# Fitting a minibinder to a DUF433 protein

This site on a DUF433 domain-containing protein from Acidobacteriota mixes aromatic rings with charged side chains and exposed loop backbone. A binder must cover the oily surfaces while compensating polar groups for the water they lose. All structures and binding effects here are computed estimates that await experimental confirmation.

Target sequence: MASLDWTQCPAVESVPGKRSGAWVFRDTRTPVSVVFENLEAGATISEVMEWFHLSHEQVTAVLEFAARSLDAPPGMQAPALAVDAHTLR

Starting 92-residue minibinder: SEREILRRRDEFLRLAREAGPDLAARKRVAQAMAEAMKAYYRSLGGEPDDLAYADAHAKAAVTLGQKNPGVSFETVIRRNFDKLLRFARFLQ

Each candidate makes one mutation in the parent, the best design up to that point.

## D49E

Problem: What does a longer acid do at position 49, in binder helix 3?

Solution: D49E scores above the parent and is carried forward. Asp49 has no lasting partner, whereas Glu49 lies against target Thr28 and Arg29 and hydrogen-bonds to Thr30 and the Arg29 backbone. Binder Glu47 also settles against Arg29. The extra methylene probably brings the carboxylate within reach of this loop.

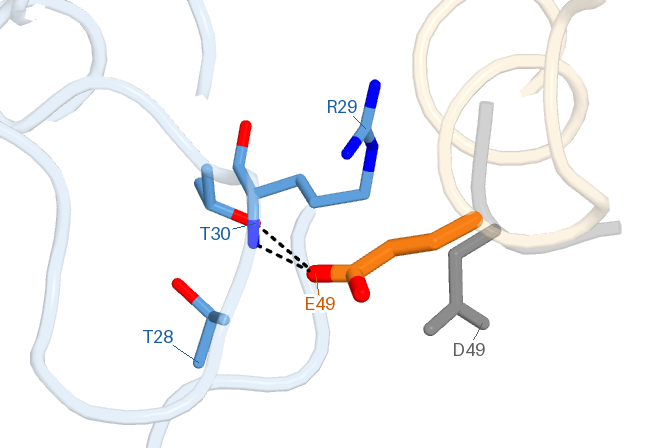
D49E beside target Thr28, Arg29 and Thr30, with the old side chain gray, the new one orange and target residues blue. Only one of the repeated predictions is pictured each time, with dashes for its possible hydrogen bonds; some don't hold up in repeat predictions, and the text doesn't count them.

## L64K

Problem: How does lysine compare with Leu64 in binder helix 3?

Solution: L64K is predicted to bind far worse, so leucine stays. Leu64 covers target Ala41, Gly42 and Ala43. Lysine keeps only Ala41 of these while hydrogen-bonding to target Asn38, and binder Glu47 loses its packing against Arg29. The new bond apparently cannot repay the cost of putting a charge on this small nonpolar patch.

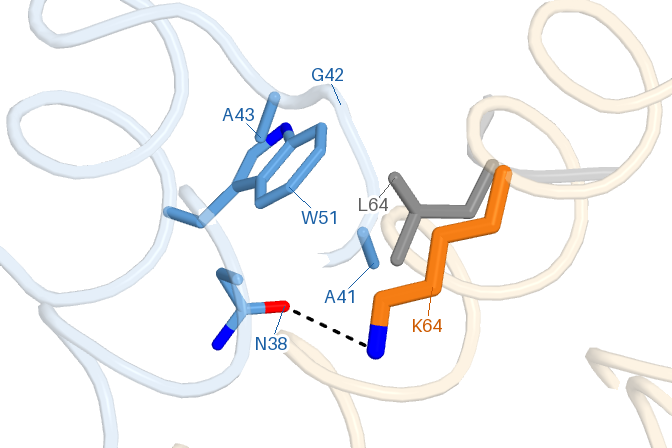
L64K with target Asn38, Ala41, Gly42, Ala43 and Trp51.

## N80H

Problem: What happens when histidine replaces Asn80 in binder helix 4?

Solution: N80H outperforms the parent in silico and is kept. Asparagine makes no persistent contact, and histidine only grazes target Asn38. Elsewhere, binder Leu64 gains contact with target Trp51. The benefit may be indirect, since histidine's own contact explains little.

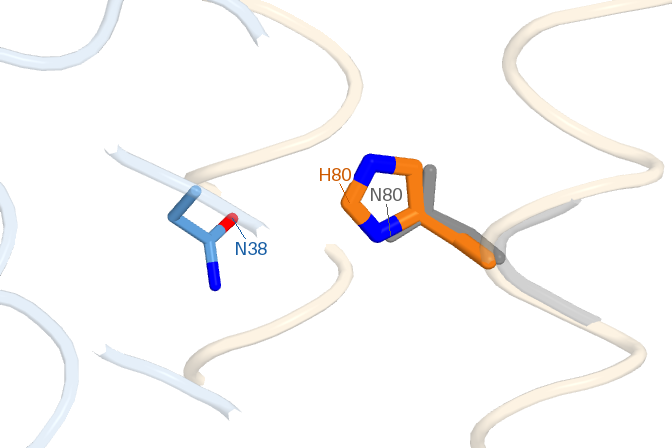
N80H near target Asn38.

## A60S

Problem: What does a hydroxyl do at position 60 of binder helix 3?

Solution: A60S scores level with the parent, which keeps alanine. Both residues rest against target Trp51. Serine adds a hydrogen bond to target Asn38, but binder Leu64 loses its Trp51 contact, so gain and loss may cancel.

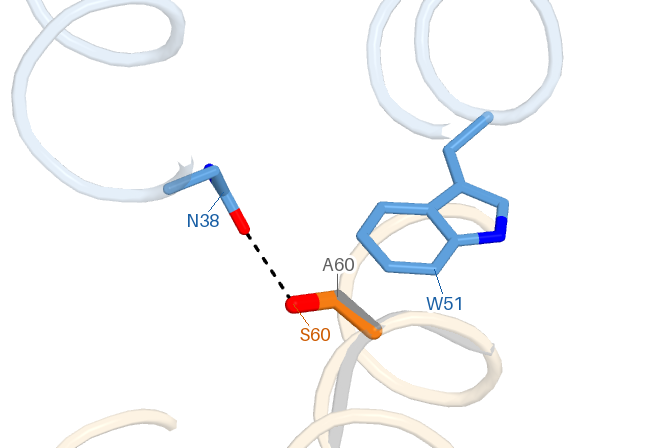
A60S with target Asn38 and Trp51.

## K59A

Problem: What follows from trimming Lys59, in binder helix 3, to alanine?

Solution: K59A is predicted to be harmless but is not adopted. Lysine lies along target Trp51, which alanine hardly reaches, and binder Phe90 loses contact with target Ser20. The long side chain seems to contribute little overall.

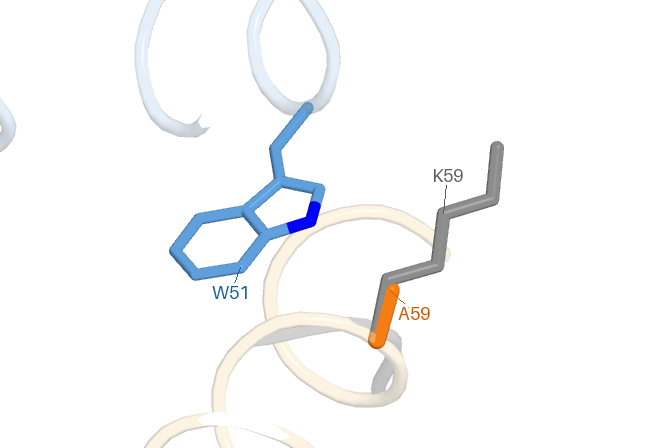
K59A beside target Trp51.

## K59M

Problem: How does methionine fare at the same position?

Solution: K59M leaves predicted binding about unchanged, and lysine remains. Methionine preserves the packing against target Trp51 without the charge, while binder Arg86 loses its salt bridge to target Glu37. Together with alanine, this suggests that neither charge nor length is critical here.

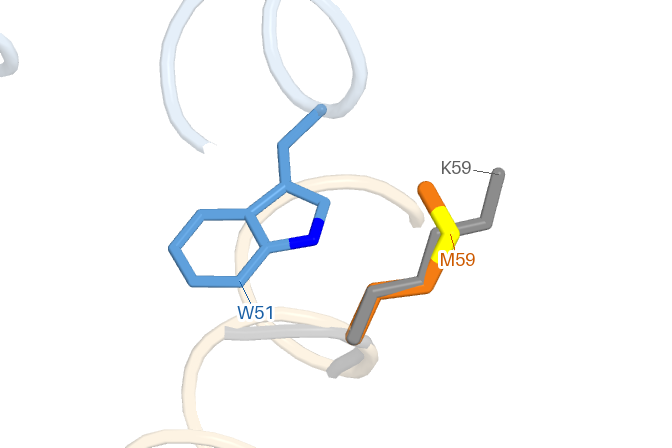
K59M beside target Trp51.

## F90S

Problem: What if serine replaces Phe90 in binder helix 4?

Solution: F90S is predicted to be helpful and joins the parent. Phenylalanine leans on target Arg19 and Ser20. Serine still touches Arg19 and now hydrogen-bonds to it, while its backbone bonds to Ser20. This polar loop appears better served by hydrogen bonds than by an aromatic ring.

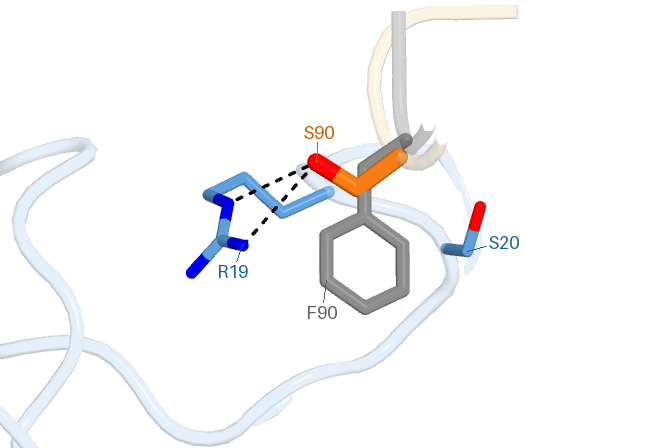
F90S with target Arg19 and Ser20.

## A56F

Problem: What does phenylalanine do in place of Ala56 in binder helix 3?

Solution: A56F scores far below the parent and is dropped. Alanine already nestles against target Trp51 and Phe52. The ring touches both and reaches target His53 as well, but its bulk probably disturbs the close seating that a methyl group allows.

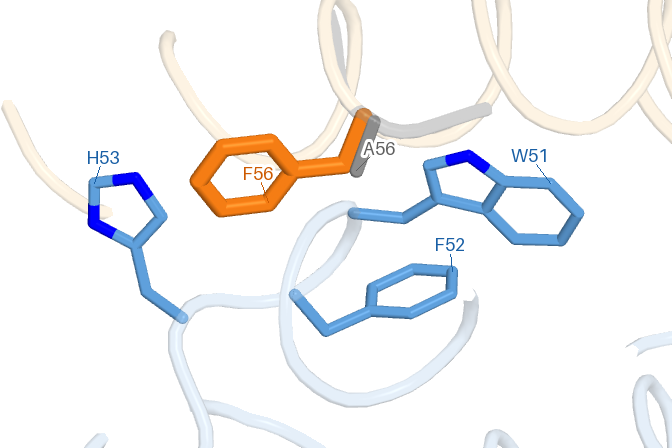
A56F with target Trp51, Phe52 and His53.

## A52F

Problem: How does phenylalanine fare one helical turn earlier, at binder position 52?

Solution: A52F underperforms in silico, so alanine stays. Ala52 merely brushes target His53, while the new ring meets the target's Trp51, Phe52 and His53. These added contacts do not explain the decline, though crowding is possible.

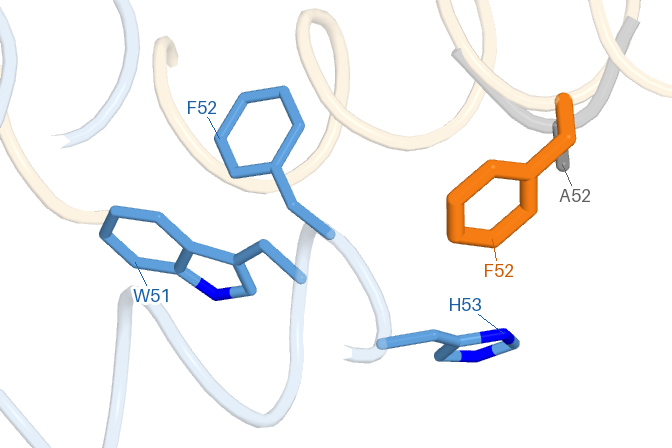
Binder mutation A52F with target Trp51, Phe52 and His53.

## A32E

Problem: What is the effect of glutamate at position 32, in binder helix 2?

Solution: A32E is predicted to be neutral and is not retained. Neither alanine nor glutamate steadily contacts the target, so the added charge presumably has little influence on the interface.

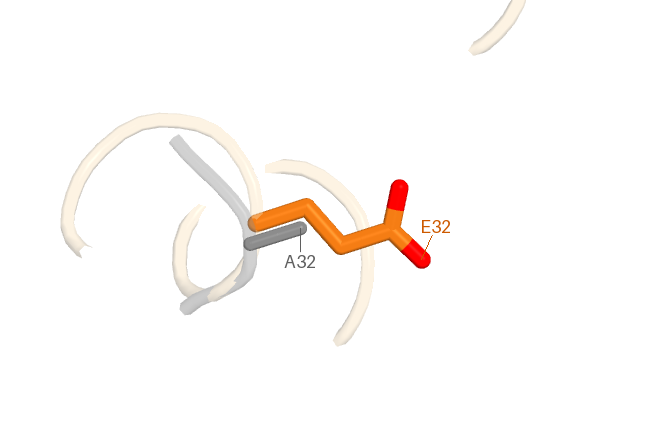
A32E, with no target residue close enough to be drawn.

## Y53W

Problem: How does tryptophan compare with Tyr53 in binder helix 3?

Solution: Predicted binding is far worse with Y53W, and tyrosine stays. Tyr53 fits against target Pro31, Val34 and Phe52. Tryptophan keeps these and adds Arg19, but binder His57, Lys83 and Phe87 lose their packing against target Phe52, Glu37 and Pro31, respectively. The larger ring may wedge the surrounding surfaces apart.

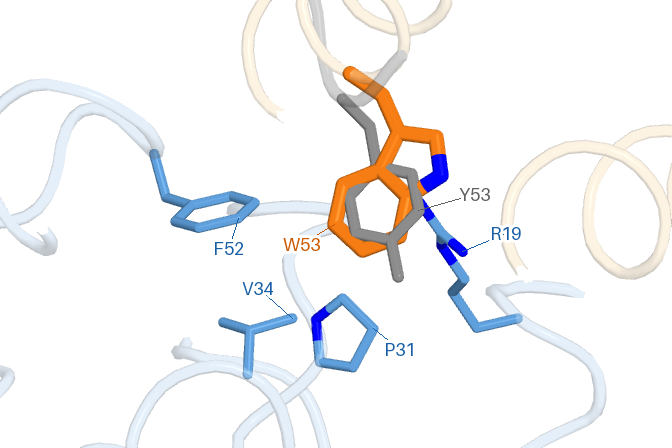
Y53W with target Arg19, Pro31, Val34 and Phe52.

## T63V

Problem: What changes when valine replaces Thr63 in binder helix 3?

Solution: T63V roughly ties with the parent in silico, and threonine remains. Both branched side chains sit against target Trp51, suggesting that the hydroxyl is dispensable when the shape is preserved.

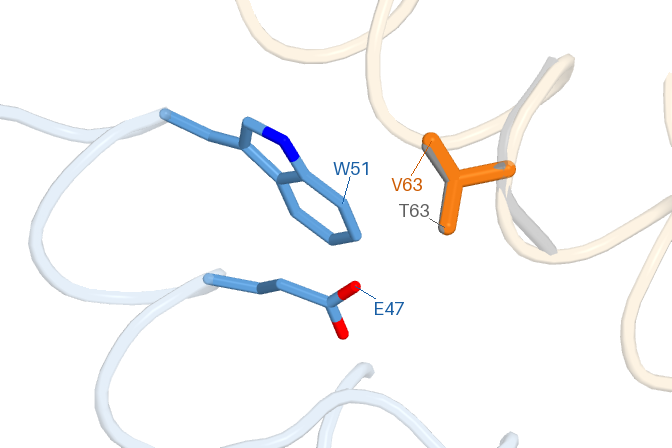
T63V with target Glu47 and Trp51.

## F87Y

Problem: What comes of adding a hydroxyl to Phe87 in binder helix 4?

Solution: F87Y scores about the same as the parent and is set aside. Either ring contacts target Arg19 and Pro31, although with tyrosine binder Glu47 no longer rests against target Arg29. The shared ring probably does the work.

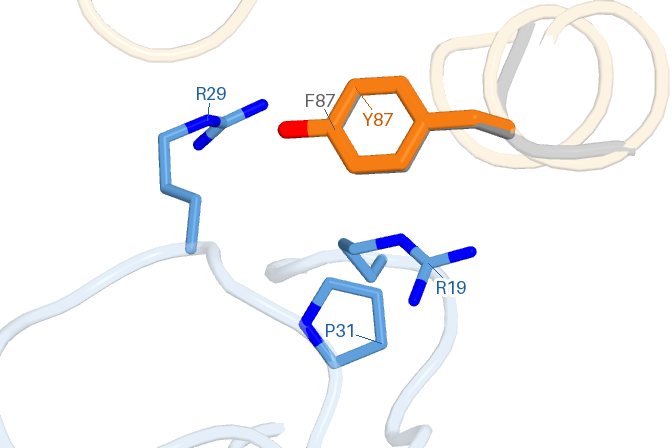
F87Y with target Arg19, Arg29 and Pro31.

## L64K with His80 and Ser90

Problem: How does lysine at binder position 64 fare in the current parent?

Solution: L64K is again predicted to be very harmful and is discarded. Leucine now spans target Ala41, Gly42, Ala43 and Trp51. Lysine touches only Ala41 and Asn38, hydrogen-bonding to the latter. Binder Asp50 gains a salt bridge to target Arg19, yet the loss of nonpolar cover appears to dominate in both parents.

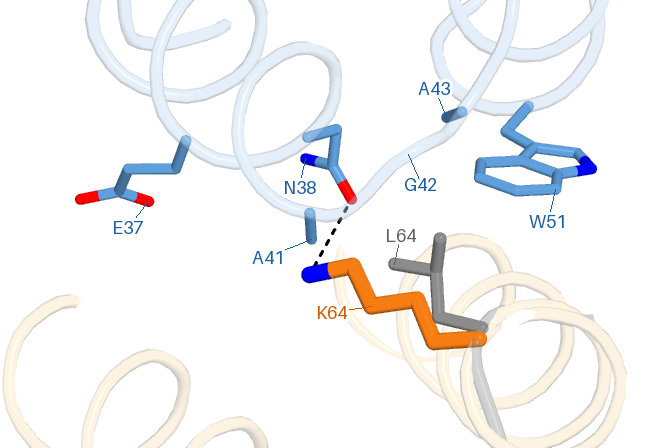
L64K with target Glu37, Asn38, Ala41, Gly42, Ala43 and Trp51.

## L91M

Problem: What if methionine replaces Leu91, at the end of binder helix 4?

Solution: L91M makes no appreciable predicted difference, so leucine stays. Leucine only skims target Arg29, and methionine has no stable contact, as might be expected of a peripheral position. Binder Glu47 loses its packing against Arg29 at little apparent cost.

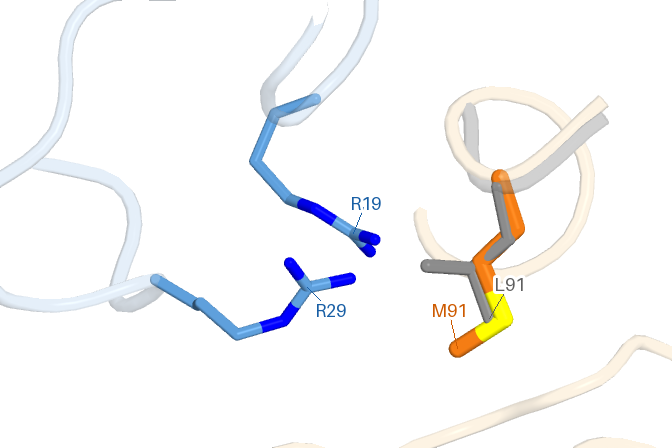
L91M near target Arg19 and Arg29.

## Y53R

Problem: How does arginine compare with tyrosine at binder position 53?

Solution: Y53R underperforms by a wide margin in silico and is not kept. Arginine retains target Phe52, meets Arg29 and hydrogen-bonds to its backbone, but abandons Pro31 and Val34. Binder Phe87 also loses Pro31, and Ser90 its hydrogen bond to target Arg19. Taken with Y53W, this suggests a largely nonpolar site suited to a ring of tyrosine's size.

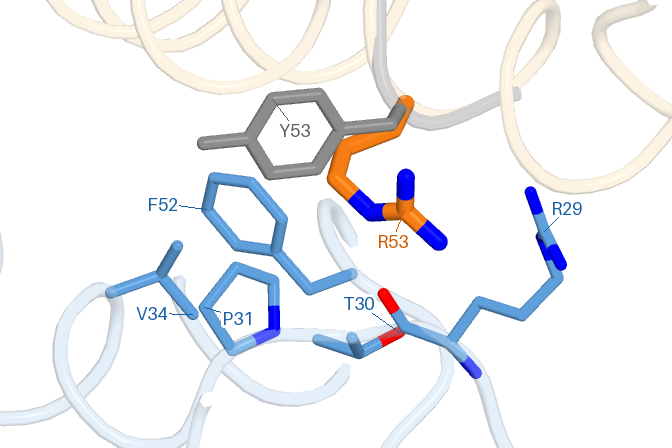
Y53R with target Arg29, Thr30, Pro31, Val34 and Phe52.

## D49E/N80H/F90S

The best candidate overall carries D49E/N80H/F90S and is predicted to bind far better than the start, with a confidently modelled interface.

Final sequence: SEREILRRRDEFLRLAREAGPDLAARKRVAQAMAEAMKAYYRSLGGEPEDLAYADAHAKAAVTLGQKNPGVSFETVIRRHFDKLLRFARSLQ

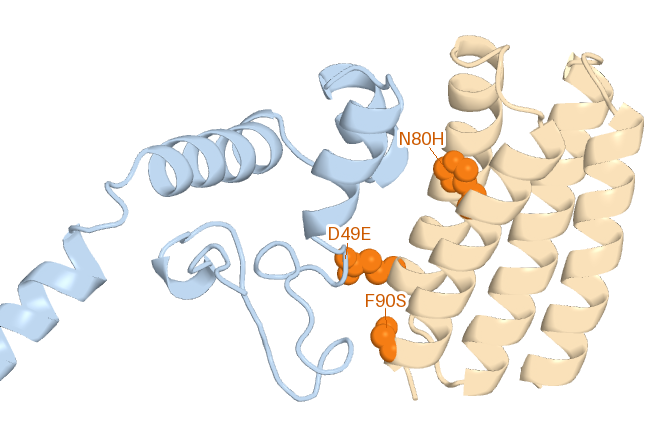
The final complex, with the target pale blue, the binder pale orange and the D49E/N80H/F90S side chains as orange spheres.

The predictions favor a closely fitted center on binder helix 3: tyrosine at 53 against target Pro31, Val34 and Phe52, a small residue at 56 against Trp51 and Phe52, and nonpolar leucine at 64 over Ala41 to Ala43.

Around that center, they favor polar partners for the target's loops, with glutamate at binder position 49 and serine at 90, along with histidine at 80 for less clear reasons. The model also pairs binder Glu47 and Asp50 with target Arg29, binder Lys67 with target Glu47, and binder Lys83 and Arg86 with target Glu37, although no mutation tests these salt bridges directly.

Binder positions 32, 59, 60, 63, 87 and 91 tolerate the substitutions tried. The predictions argue against bulky rings at 52 and 56, tryptophan or arginine at 53, and lysine at 64, even when these bring new contacts.